A nanobody against a DUF4252 domain-containing protein from Fluviicola

An arginine projected from a helix of the target, a DUF4252 domain-containing protein from Fluviicola, offering a charged tip for pairing and a hydrocarbon stem for packing. Near it lay small nonpolar residues, a pair of tyrosines and a loop bearing another arginine. All structures and binding outcomes described here were computed, and none was measured in an experiment.

The target sequence: MKKLIMMFVLSLASSFAFSQNSASISESQLKTGKSNGVYEFSVPESITAEKVDAVKGYYKDYFTVAFNESTDVLKVTLLKNEDSNLNVVNRLLVALDLRTISVGGENMTFQDMKDRYLK

The starting nanobody: QWQLVESGGGLVQAGGSLRLSCTASGFTDKIVDDAWYRQTAGNEREWVAFINGDGMTIYAKSVKGRFTISRDNAKNTVYLQMNSLKPEDTAVYYCATFVVDTDTGDPREYWGQGTPVTVSS

Here is the predicted structure of the unmutated complex.
Amino acid sequence: MKKLIMMFVLSLASSFAFSQNSASISESQLKTGKSNGVYEFSVPESITAEKVDAVKGYYKDYFTVAFNESTDVLKVTLLKNEDSNLNVVNRLLVALDLRTISVGGENMTFQDMKDRYLK
Amino acid sequence: QWQLVESGGGLVQAGGSLRLSCTASGFTDKIVDDAWYRQTAGNEREWVAFINGDGMTIYAKSVKGRFTISRDNAKNTVYLQMNSLKPEDTAVYYCATFVVDTDTGDPREYWGQGTPVTVSS
Repeated sequence: MKKLIMMFVLSLASSFAFSQNSASISESQLKTGKSNGVYEFSVPESITAEKVDAVKGYYKDYFTVAFNESTDVLKVTLLKNEDSNLNVVNRLLVALDLRTISVGGENMTFQDMKDRYLK
Repeated sequence: QWQLVESGGGLVQAGGSLRLSCTASGFTDKIVDDAWYRQTAGNEREWVAFINGDGMTIYAKSVKGRFTISRDNAKNTVYLQMNSLKPEDTAVYYCATFVVDTDTGDPREYWGQGTPVTVSS
């Protein structure tokens, strides 16, 4: 059996992180975010304003969230431009079932994104 | 070492109820977020419900009003109460725990082995 039996999903869900479970952000948007604490993610069409509204208030001590459903852009504005607030952004993304970040078409972890683009 | 054990699955007739349990074994004093997913053969794993460390819950549209996620922190157990079951709820149900890591921003993900649920009409 292949590694995709990896604890057993029909591959399982893991193969399908590829199928729209990513928040996408460009390298240029990451540079802007490093500078000003504002990050704009493109999210799958399955993310609705209702879903965003249900979760965004739980993280209000770290950042504000604006969602434009017509463009599918999730705008996160850190209250302070600090790593501690930035790390909480991934809790928001996980709550939306967005478990990887896509930069330039390449999926990575949140820490990989930070290491490669925000240092 | 964290280990998640699901139980409560089985065969039930449409309109019936089941309660799934997911118990973490091992040492934990961390903030966690939990979810239930389900998967049918040949399909992607579908998110069902989510609960965060503060008790916020959110549900997939297909189960809202019928399913309730809850957590008993004293028992390290997450529940999925499934009411008014339909044949289309037939799936293998998985619990997931996302252990918060404030230093890296990446949660550590833990998954149960899955518990099958069959809803017959």

Numbering runs sequentially along each chain and follows no antibody scheme. At the start, the helical arginine, Arg91, met the binder's Asp33 in CDR1 and Val100 in CDR3. CDR2 covered target Val55, Tyr58 and Ala95, while CDR3 extended to target Arg99 and the stretch from Thr109 to Gln111. Each mutant was made from the best design so far and compared with it, and its substitutions were carried forward only where stated.

The first mutant combined N52I and T102S. In CDR2, Asn52 had grazed target Tyr58 and Tyr59, and in CDR3, Thr102 had made a backbone hydrogen bond to target Asn87. The mutant was predicted to bind far worse, and it could not be placed reliably on the target. Isoleucine may have fitted poorly beside the tyrosine hydroxyls, though its effect could not be separated from the serine's.

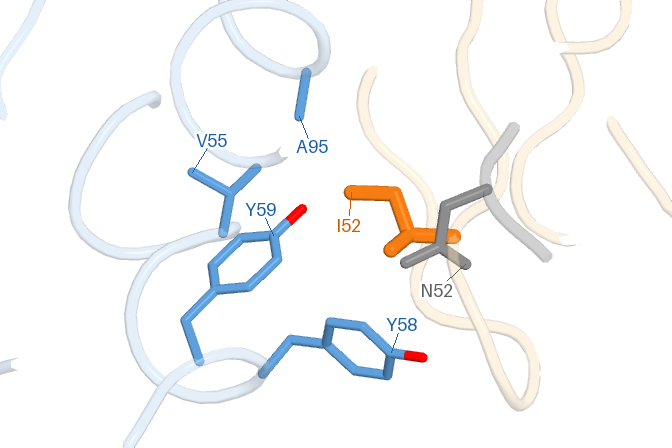
N52I beside target Val55, Tyr58, Tyr59 and Ala95, with the old side chain in gray, the new one in orange and target residues in blue. Throughout, dashed lines are the polar contacts of just the one model drawn; the text follows the consensus of the predictions, so the two can differ.

D33Y and D103E replaced Asp33, which formed a salt bridge with target Arg91, and Asp103, whose backbone bonded to target Asn87. Predicted binding was much weaker, with no dependable pose. A bulky, neutral tyrosine probably could not stand in for the carboxylate facing the arginine.

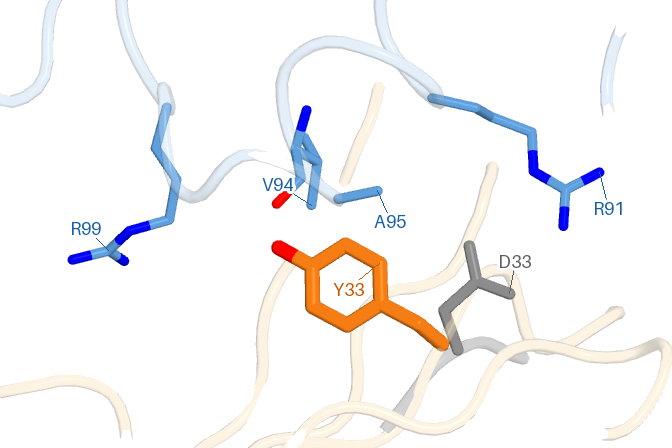
D33Y laid onto the earlier pose, with target Arg91, Val94, Ala95 and Arg99.

N52D and D103N added a negative charge where Asn52 had brushed the target tyrosines and removed one where Asp103 had met target Asn87. The modelled interaction became far weaker and its geometry uncertain. Both substitutions nearly preserved shape, which suggested that charge or hydrogen bonding mattered at one or both sites.

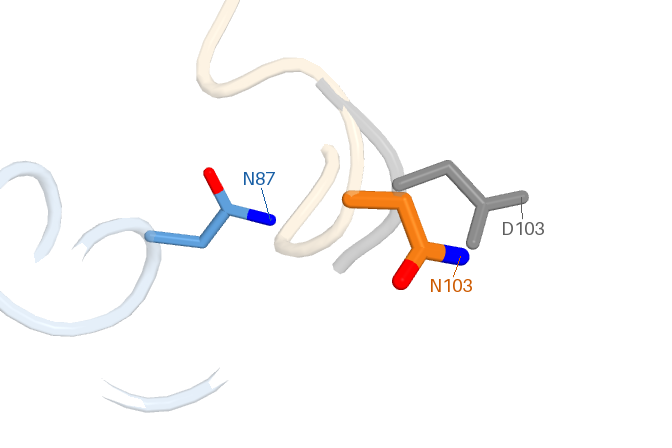
D103N next to target Asn87.

D33S came with F98P, altering the partner of target Arg91 and a CDR3 phenylalanine that rested against target Val94 and Arg99. This mutant was predicted to bind much more weakly, and no convincing complex emerged. Serine lacks the charge for a salt bridge, while proline removes the aromatic ring and constrains the backbone, so either could have been responsible.

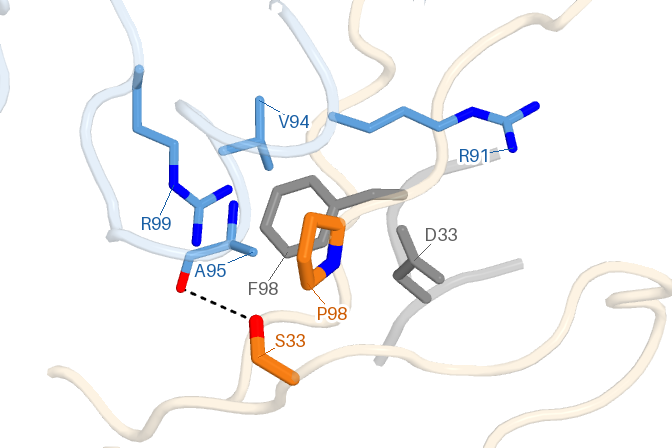
F98P and D33S with target Arg91, Val94, Ala95 and Arg99.

I31D and M56V changed Ile31 in CDR1, which had only skimmed target Arg91, and Met56 in CDR2, which lay across target Val55 and Tyr58. The mutant was predicted to bind better and became the best design so far. In a shifted pose, Asp31 formed a salt bridge with Arg91 and a hydrogen bond to Tyr58, and Val56 sat against target Ala54. Binder Tyr37 gained a hydrogen bond to target Arg99, although binder Thr104, Asp106 and Trp111 each lost some packing. The new charge pair was a plausible source of the gain, but it was not tested alone.

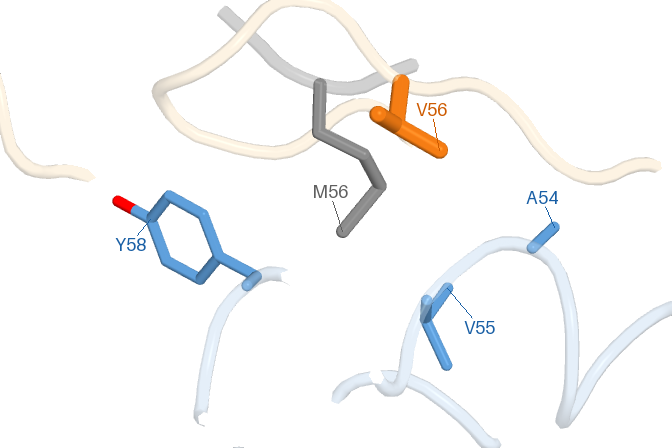
M56V with target Ala54, Val55 and Tyr58.

G53E and E109T affected Gly53, at the fringe of target Tyr58, and Glu109 of CDR3, which paired with target Arg99. Predicted binding was far weaker, and the binder found no reliable position. Crowding in CDR2 or the loss of an acid near Arg99 may have contributed.

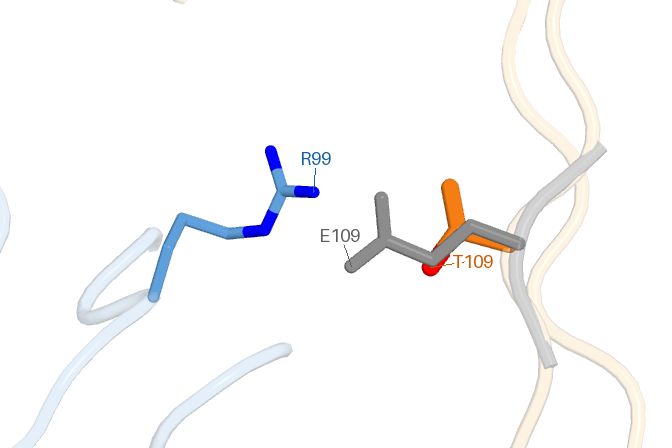
E109T laid onto the earlier pose, beside target Arg99.

V32Y was paired with G105Q. Val32 had made slight contact with target Arg91, and the backbone of Gly105 had bonded to target Asn90. The mutant was predicted to bind much worse. The pose moved, and the Gln105 backbone bonded to target Asn87 instead. Binder Thr102 lost its bond to Asn87, Asp106 its bond to the backbone of target Phe110, and Tyr37 its packing against target Asp97. A side chain at position 105 may have disturbed the fit of the CDR3 loop.

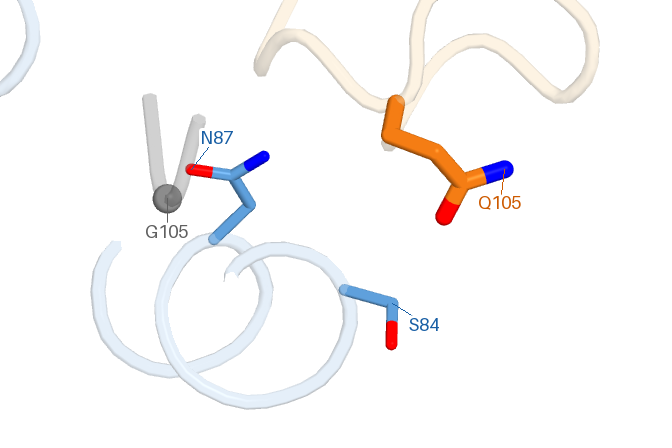
G105Q with target Ser84 and Asn87, the old binder laid onto the new pose.

T104S and D106E lay in the same loop. Thr104 had lightly touched target Asn87 and Gln111, while Asp106 had packed against Gln111 and bonded to the backbone of target Phe110 and Gln111. The modelled interaction weakened greatly, leaving no trustworthy pose. Aspartate suits the exposed amide groups at the start of a helix, and the longer glutamate may have overshot them.

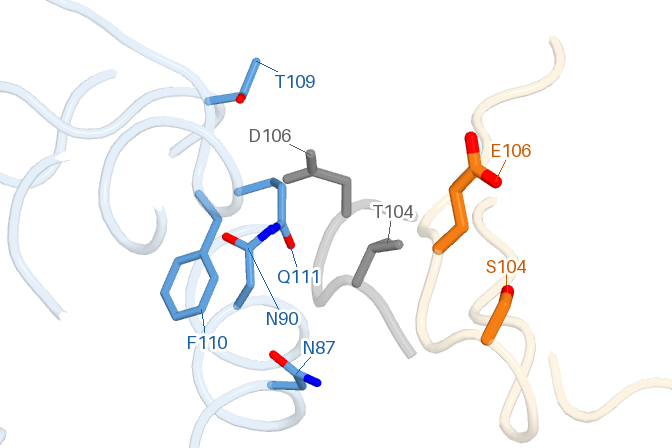
D106E and T104S laid onto the earlier pose, with target Asn87, Asn90, Thr109, Phe110 and Gln111.

N52Y and F98L replaced Asn52, by then lying against target Tyr58, and the ring that covered target Val94 and Arg99. The mutant was predicted to bind far more weakly. In an altered pose, Tyr52 contacted target Val55, Tyr58, Tyr59 and Ala95 and hydrogen bonded to Tyr59. Leu98, however, scarcely reached Val94, and binder Tyr37 let go of target Asp97. The added contacts in CDR2 apparently did not make up for these losses.

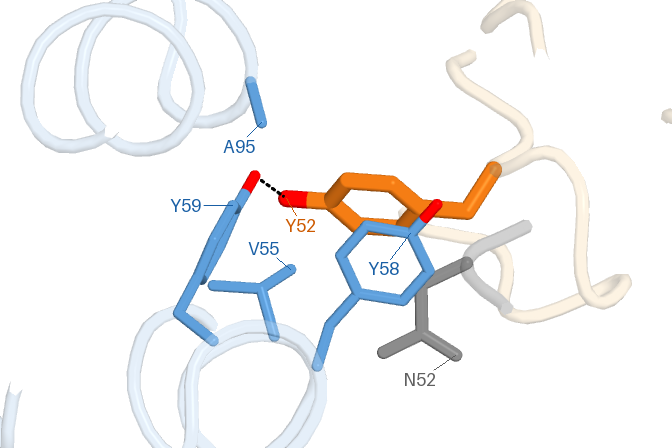
N52Y among target Val55, Tyr58, Tyr59 and Ala95.

F98L was also combined with D31I, which replaced the aspartate bonded to target Tyr58 and Arg91. Predicted binding was much weaker, and the arrangement of the complex was unresolved. Giving up a charge pair and aromatic packing together probably left too little to hold the binder.

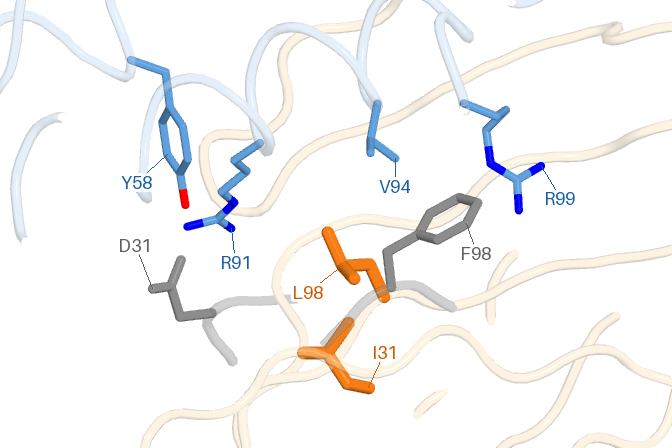
F98L and D31I laid onto the earlier pose, with target Tyr58, Arg91, Val94 and Arg99.

I58W and T102Q enlarged binder Ile58, which nestled against target Lys51 and Val55, and Thr102, whose backbone bonded to target Asn87. The mutant was predicted to bind far worse and had no credible placement. Tryptophan may have been too large for the space against the helix, though glutamine could also have unsettled CDR3.

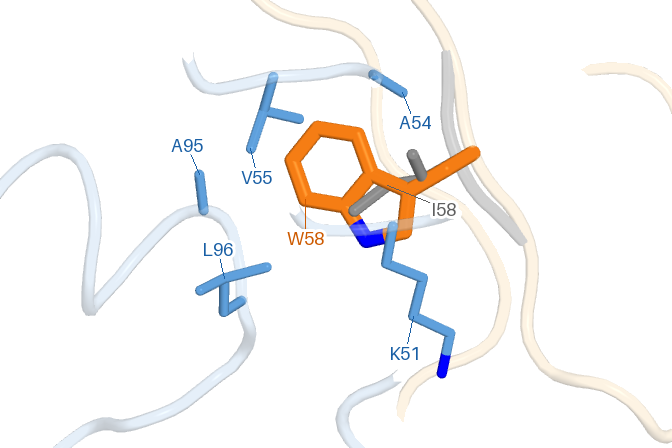
I58W laid onto the earlier pose, with target Lys51, Ala54, Val55, Ala95 and Leu96.

D31I and E109D changed the acids that paired with target Arg91 and Arg99, respectively. The modelled interaction became much weaker, without a settled pose. Isoleucine could not form the first salt bridge, and the shorter aspartate may have struggled to reach across for the second.

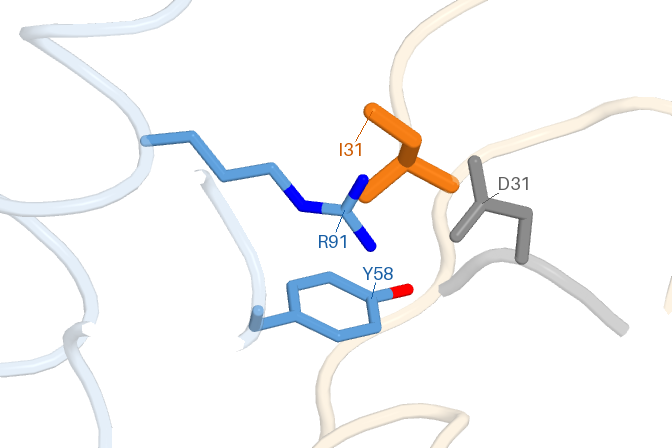
D31I laid onto the earlier pose, near target Tyr58 and Arg91.

F98S and P107F moved an aromatic ring along CDR3. Phe98 had covered target Val94 and Arg99, whereas Pro107 had only brushed target Asn90 and Val94. Predicted binding was far weaker. Phe107 took over the packing on Val94 and Arg99, and Ser98 hardly met Val94, but the pose shifted and binder Tyr37 and Trp47 no longer packed against target Asp97. A ring supplied from another position seemed unable to support the same fit.

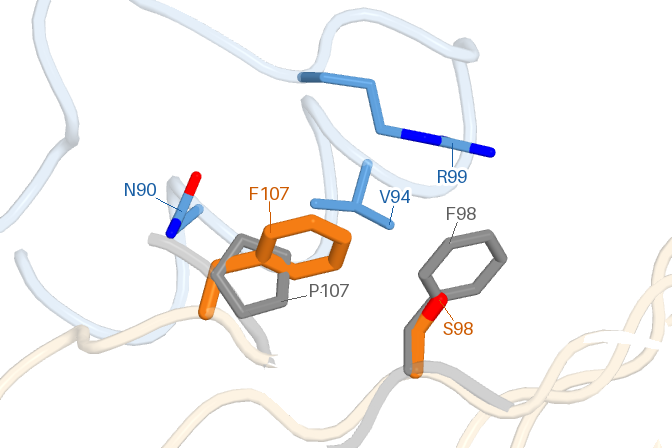
P107F and F98S with target Asn90, Val94 and Arg99, the old binder laid onto the new pose.

D103S accompanied G105Q. Asp103 had lain at the edge of target Asp83 and Asn87, and Gly105 had made its backbone bond to target Asn90. The mutant was predicted to bind much more weakly and could not be positioned with confidence. This agreed with a need for glycine at 105, although glutamine was never tried there alone.

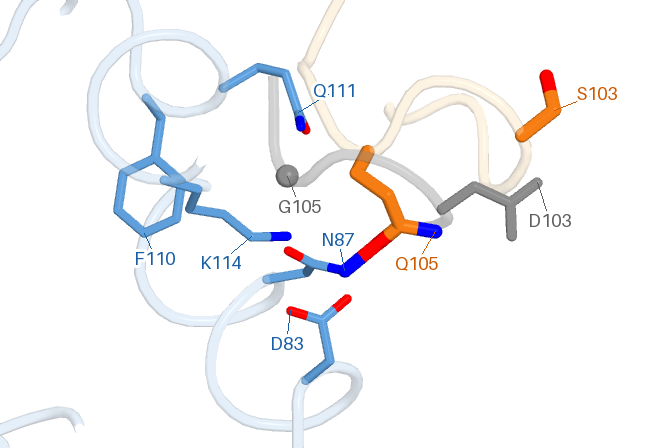
G105Q and D103S with target Asp83, Asn87, Phe110, Gln111 and Lys114.

D31I and V100W both concerned target Arg91. Asp31 had paired with it while bonding to target Tyr58, and Val100 had packed against it. The mutant was predicted to bind more tightly, and both substitutions were carried forward. Ile31 barely met the arginine, but Trp100 spread across target Asn90, Arg91 and Val94. Binder Ile58 also reached target Leu96, and Thr104 bonded to target Gln111. Since the other mutants containing D31I had fared badly, the broad indole ring was the likelier source of the gain, perhaps outweighing the lost salt bridge.

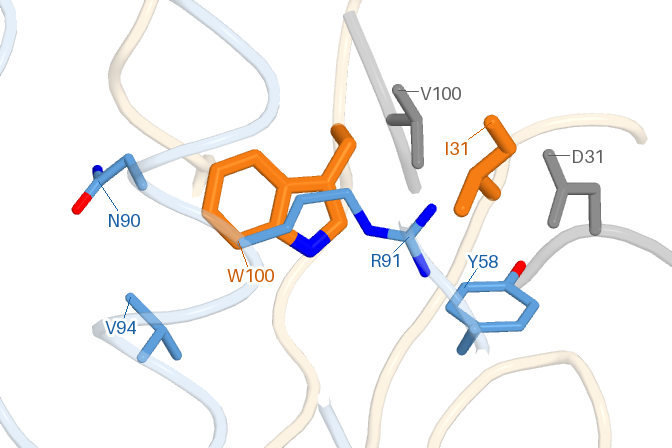
V100W and D31I with target Tyr58, Asn90, Arg91 and Val94.

D54T and F98V replaced Asp54 of CDR2, which leaned on target Tyr58, and the phenylalanine over target Val94 and Arg99. The modelled interaction became far weaker, and no reliable complex was obtained. Valine was probably too small to do the ring's work, even with Trp100 present.

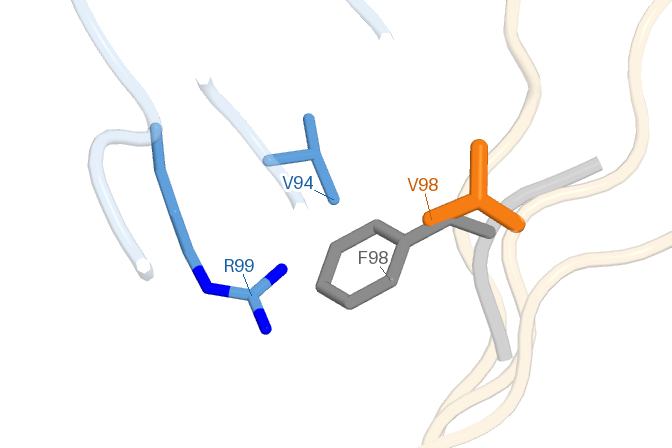
F98V beside target Val94 and Arg99.

G53D and D54F changed neighbours in CDR2, where Gly53 had just reached target Arg91 and Asp54 had rested on target Tyr58. Predicted binding was about the same, and neither substitution was kept. Asp53 formed a salt bridge with Arg91 and a hydrogen bond to Tyr58, while Phe54 packed on Tyr58 and binder Asn52 ceased to. The contacts did not explain why the added bonds brought no gain.

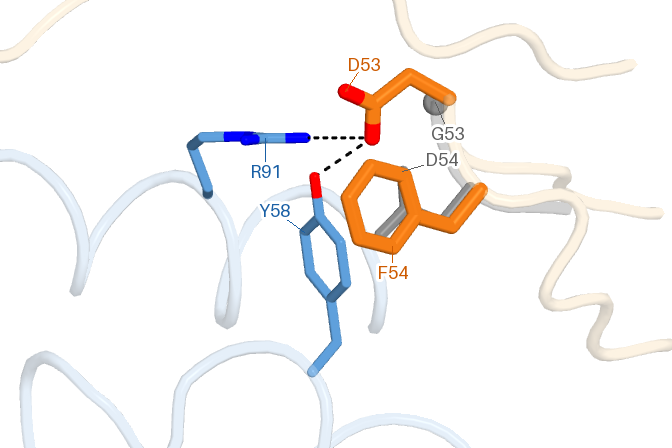
G53D and D54F with target Tyr58 and Arg91.

V56M and Y59V also lay in CDR2. Val56 had packed against target Val55, and the binder's own Tyr59 had grazed target Lys51. Predicted binding was stronger, making this the best design so far. Met56 spanned target Val55 and Tyr58, while Val59 had no lasting contact with the target. Binder Phe50 gained packing on target Val94 and Asn52 bonded to target Tyr59, though Asn52 and Asp54 lost their packing on Tyr58, and Ile58 left Leu96. Methionine's reach may have helped, but an indirect effect of Val59 could not be excluded.

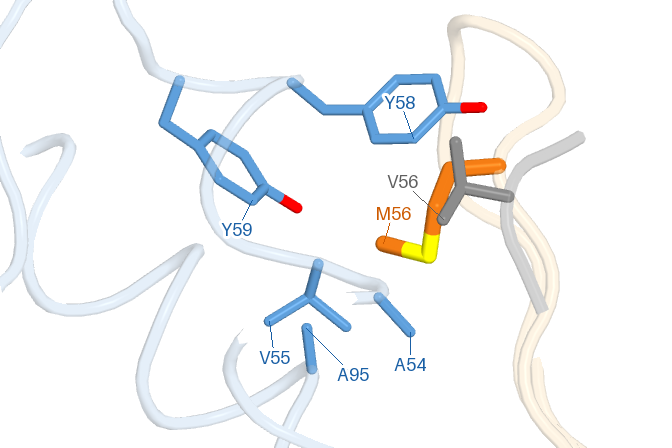
V56M with target Ala54, Val55, Tyr58, Tyr59 and Ala95.

F98W and T104H enlarged the ring on target Val94 and Arg99 and a threonine in slight contact with target Asn87 and Gln111. The modelled interaction was essentially unchanged, and the substitutions were not retained. Trp98 packed on Val94 alone, His104 packed on Gln111, and binder Glu109 lost its salt bridge with Arg99. Position 98 thus appeared to tolerate another aromatic residue, with gains and losses perhaps cancelling.

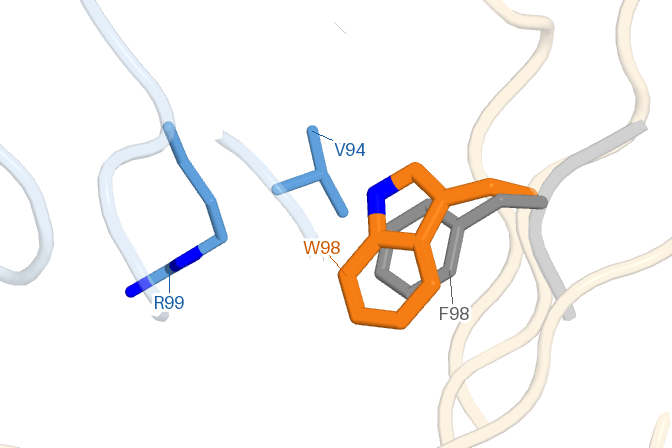
F98W beside target Val94 and Arg99.

The best design overall was the mutant that introduced V56M and Y59V, and it was predicted to bind far better than the start, with a confidently modelled interface. Because positions 31 and 56 had returned to their original residues, it differed from the start only by Y59V and V100W.

Its sequence: QWQLVESGGGLVQAGGSLRLSCTASGFTDKIVDDAWYRQTAGNEREWVAFINGDGMTIVAKSVKGRFTISRDNAKNTVYLQMNSLKPEDTAVYYCATFVWDTDTGDPREYWGQGTPVTVSS

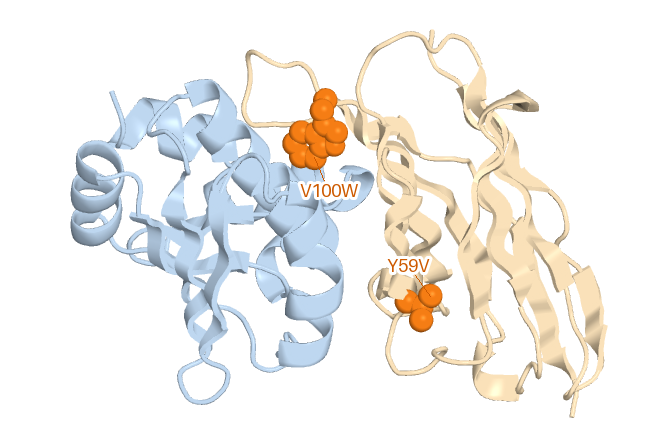
The whole final complex, with the target in pale blue, the binder in pale orange and the side chains that differ from the start as orange spheres.

The predictions favored a binder that covered the target surface around Arg91, Val94 and Arg99 with aromatic side chains, namely tryptophan at 100 and phenylalanine at 98, where tryptophan was also tolerated. Nonpolar Phe50, Met56 and Ile58 in CDR2 extended this cover to target Ala95, Val55 and Tyr58. Around it, binder Asp33 paired with Arg91, Glu109 with Arg99 and Lys64 with target Glu50, while Tyr37 bonded to target Asp97 and Arg99, and Asn52 to target Tyr59. In CDR3, the backbones of Thr102 and Gly105 engaged the target around Asn87 and Asn90, and the short Asp106 met the backbone of target Phe110 and Gln111.

The predictions disfavored nonaromatic residues at binder position 98, loss of the acid at 33, replacement of Asn52, Thr102 or Asp103, added bulk at 58 or 105, a longer acid at 106 and shorter residues at 109. Because substitutions came in pairs, each of these preferences remained an inference. An extra acid facing Arg91 proved dispensable, and the strongest predicted binding came with Asp33 pairing with that arginine and a broad ring lying against it.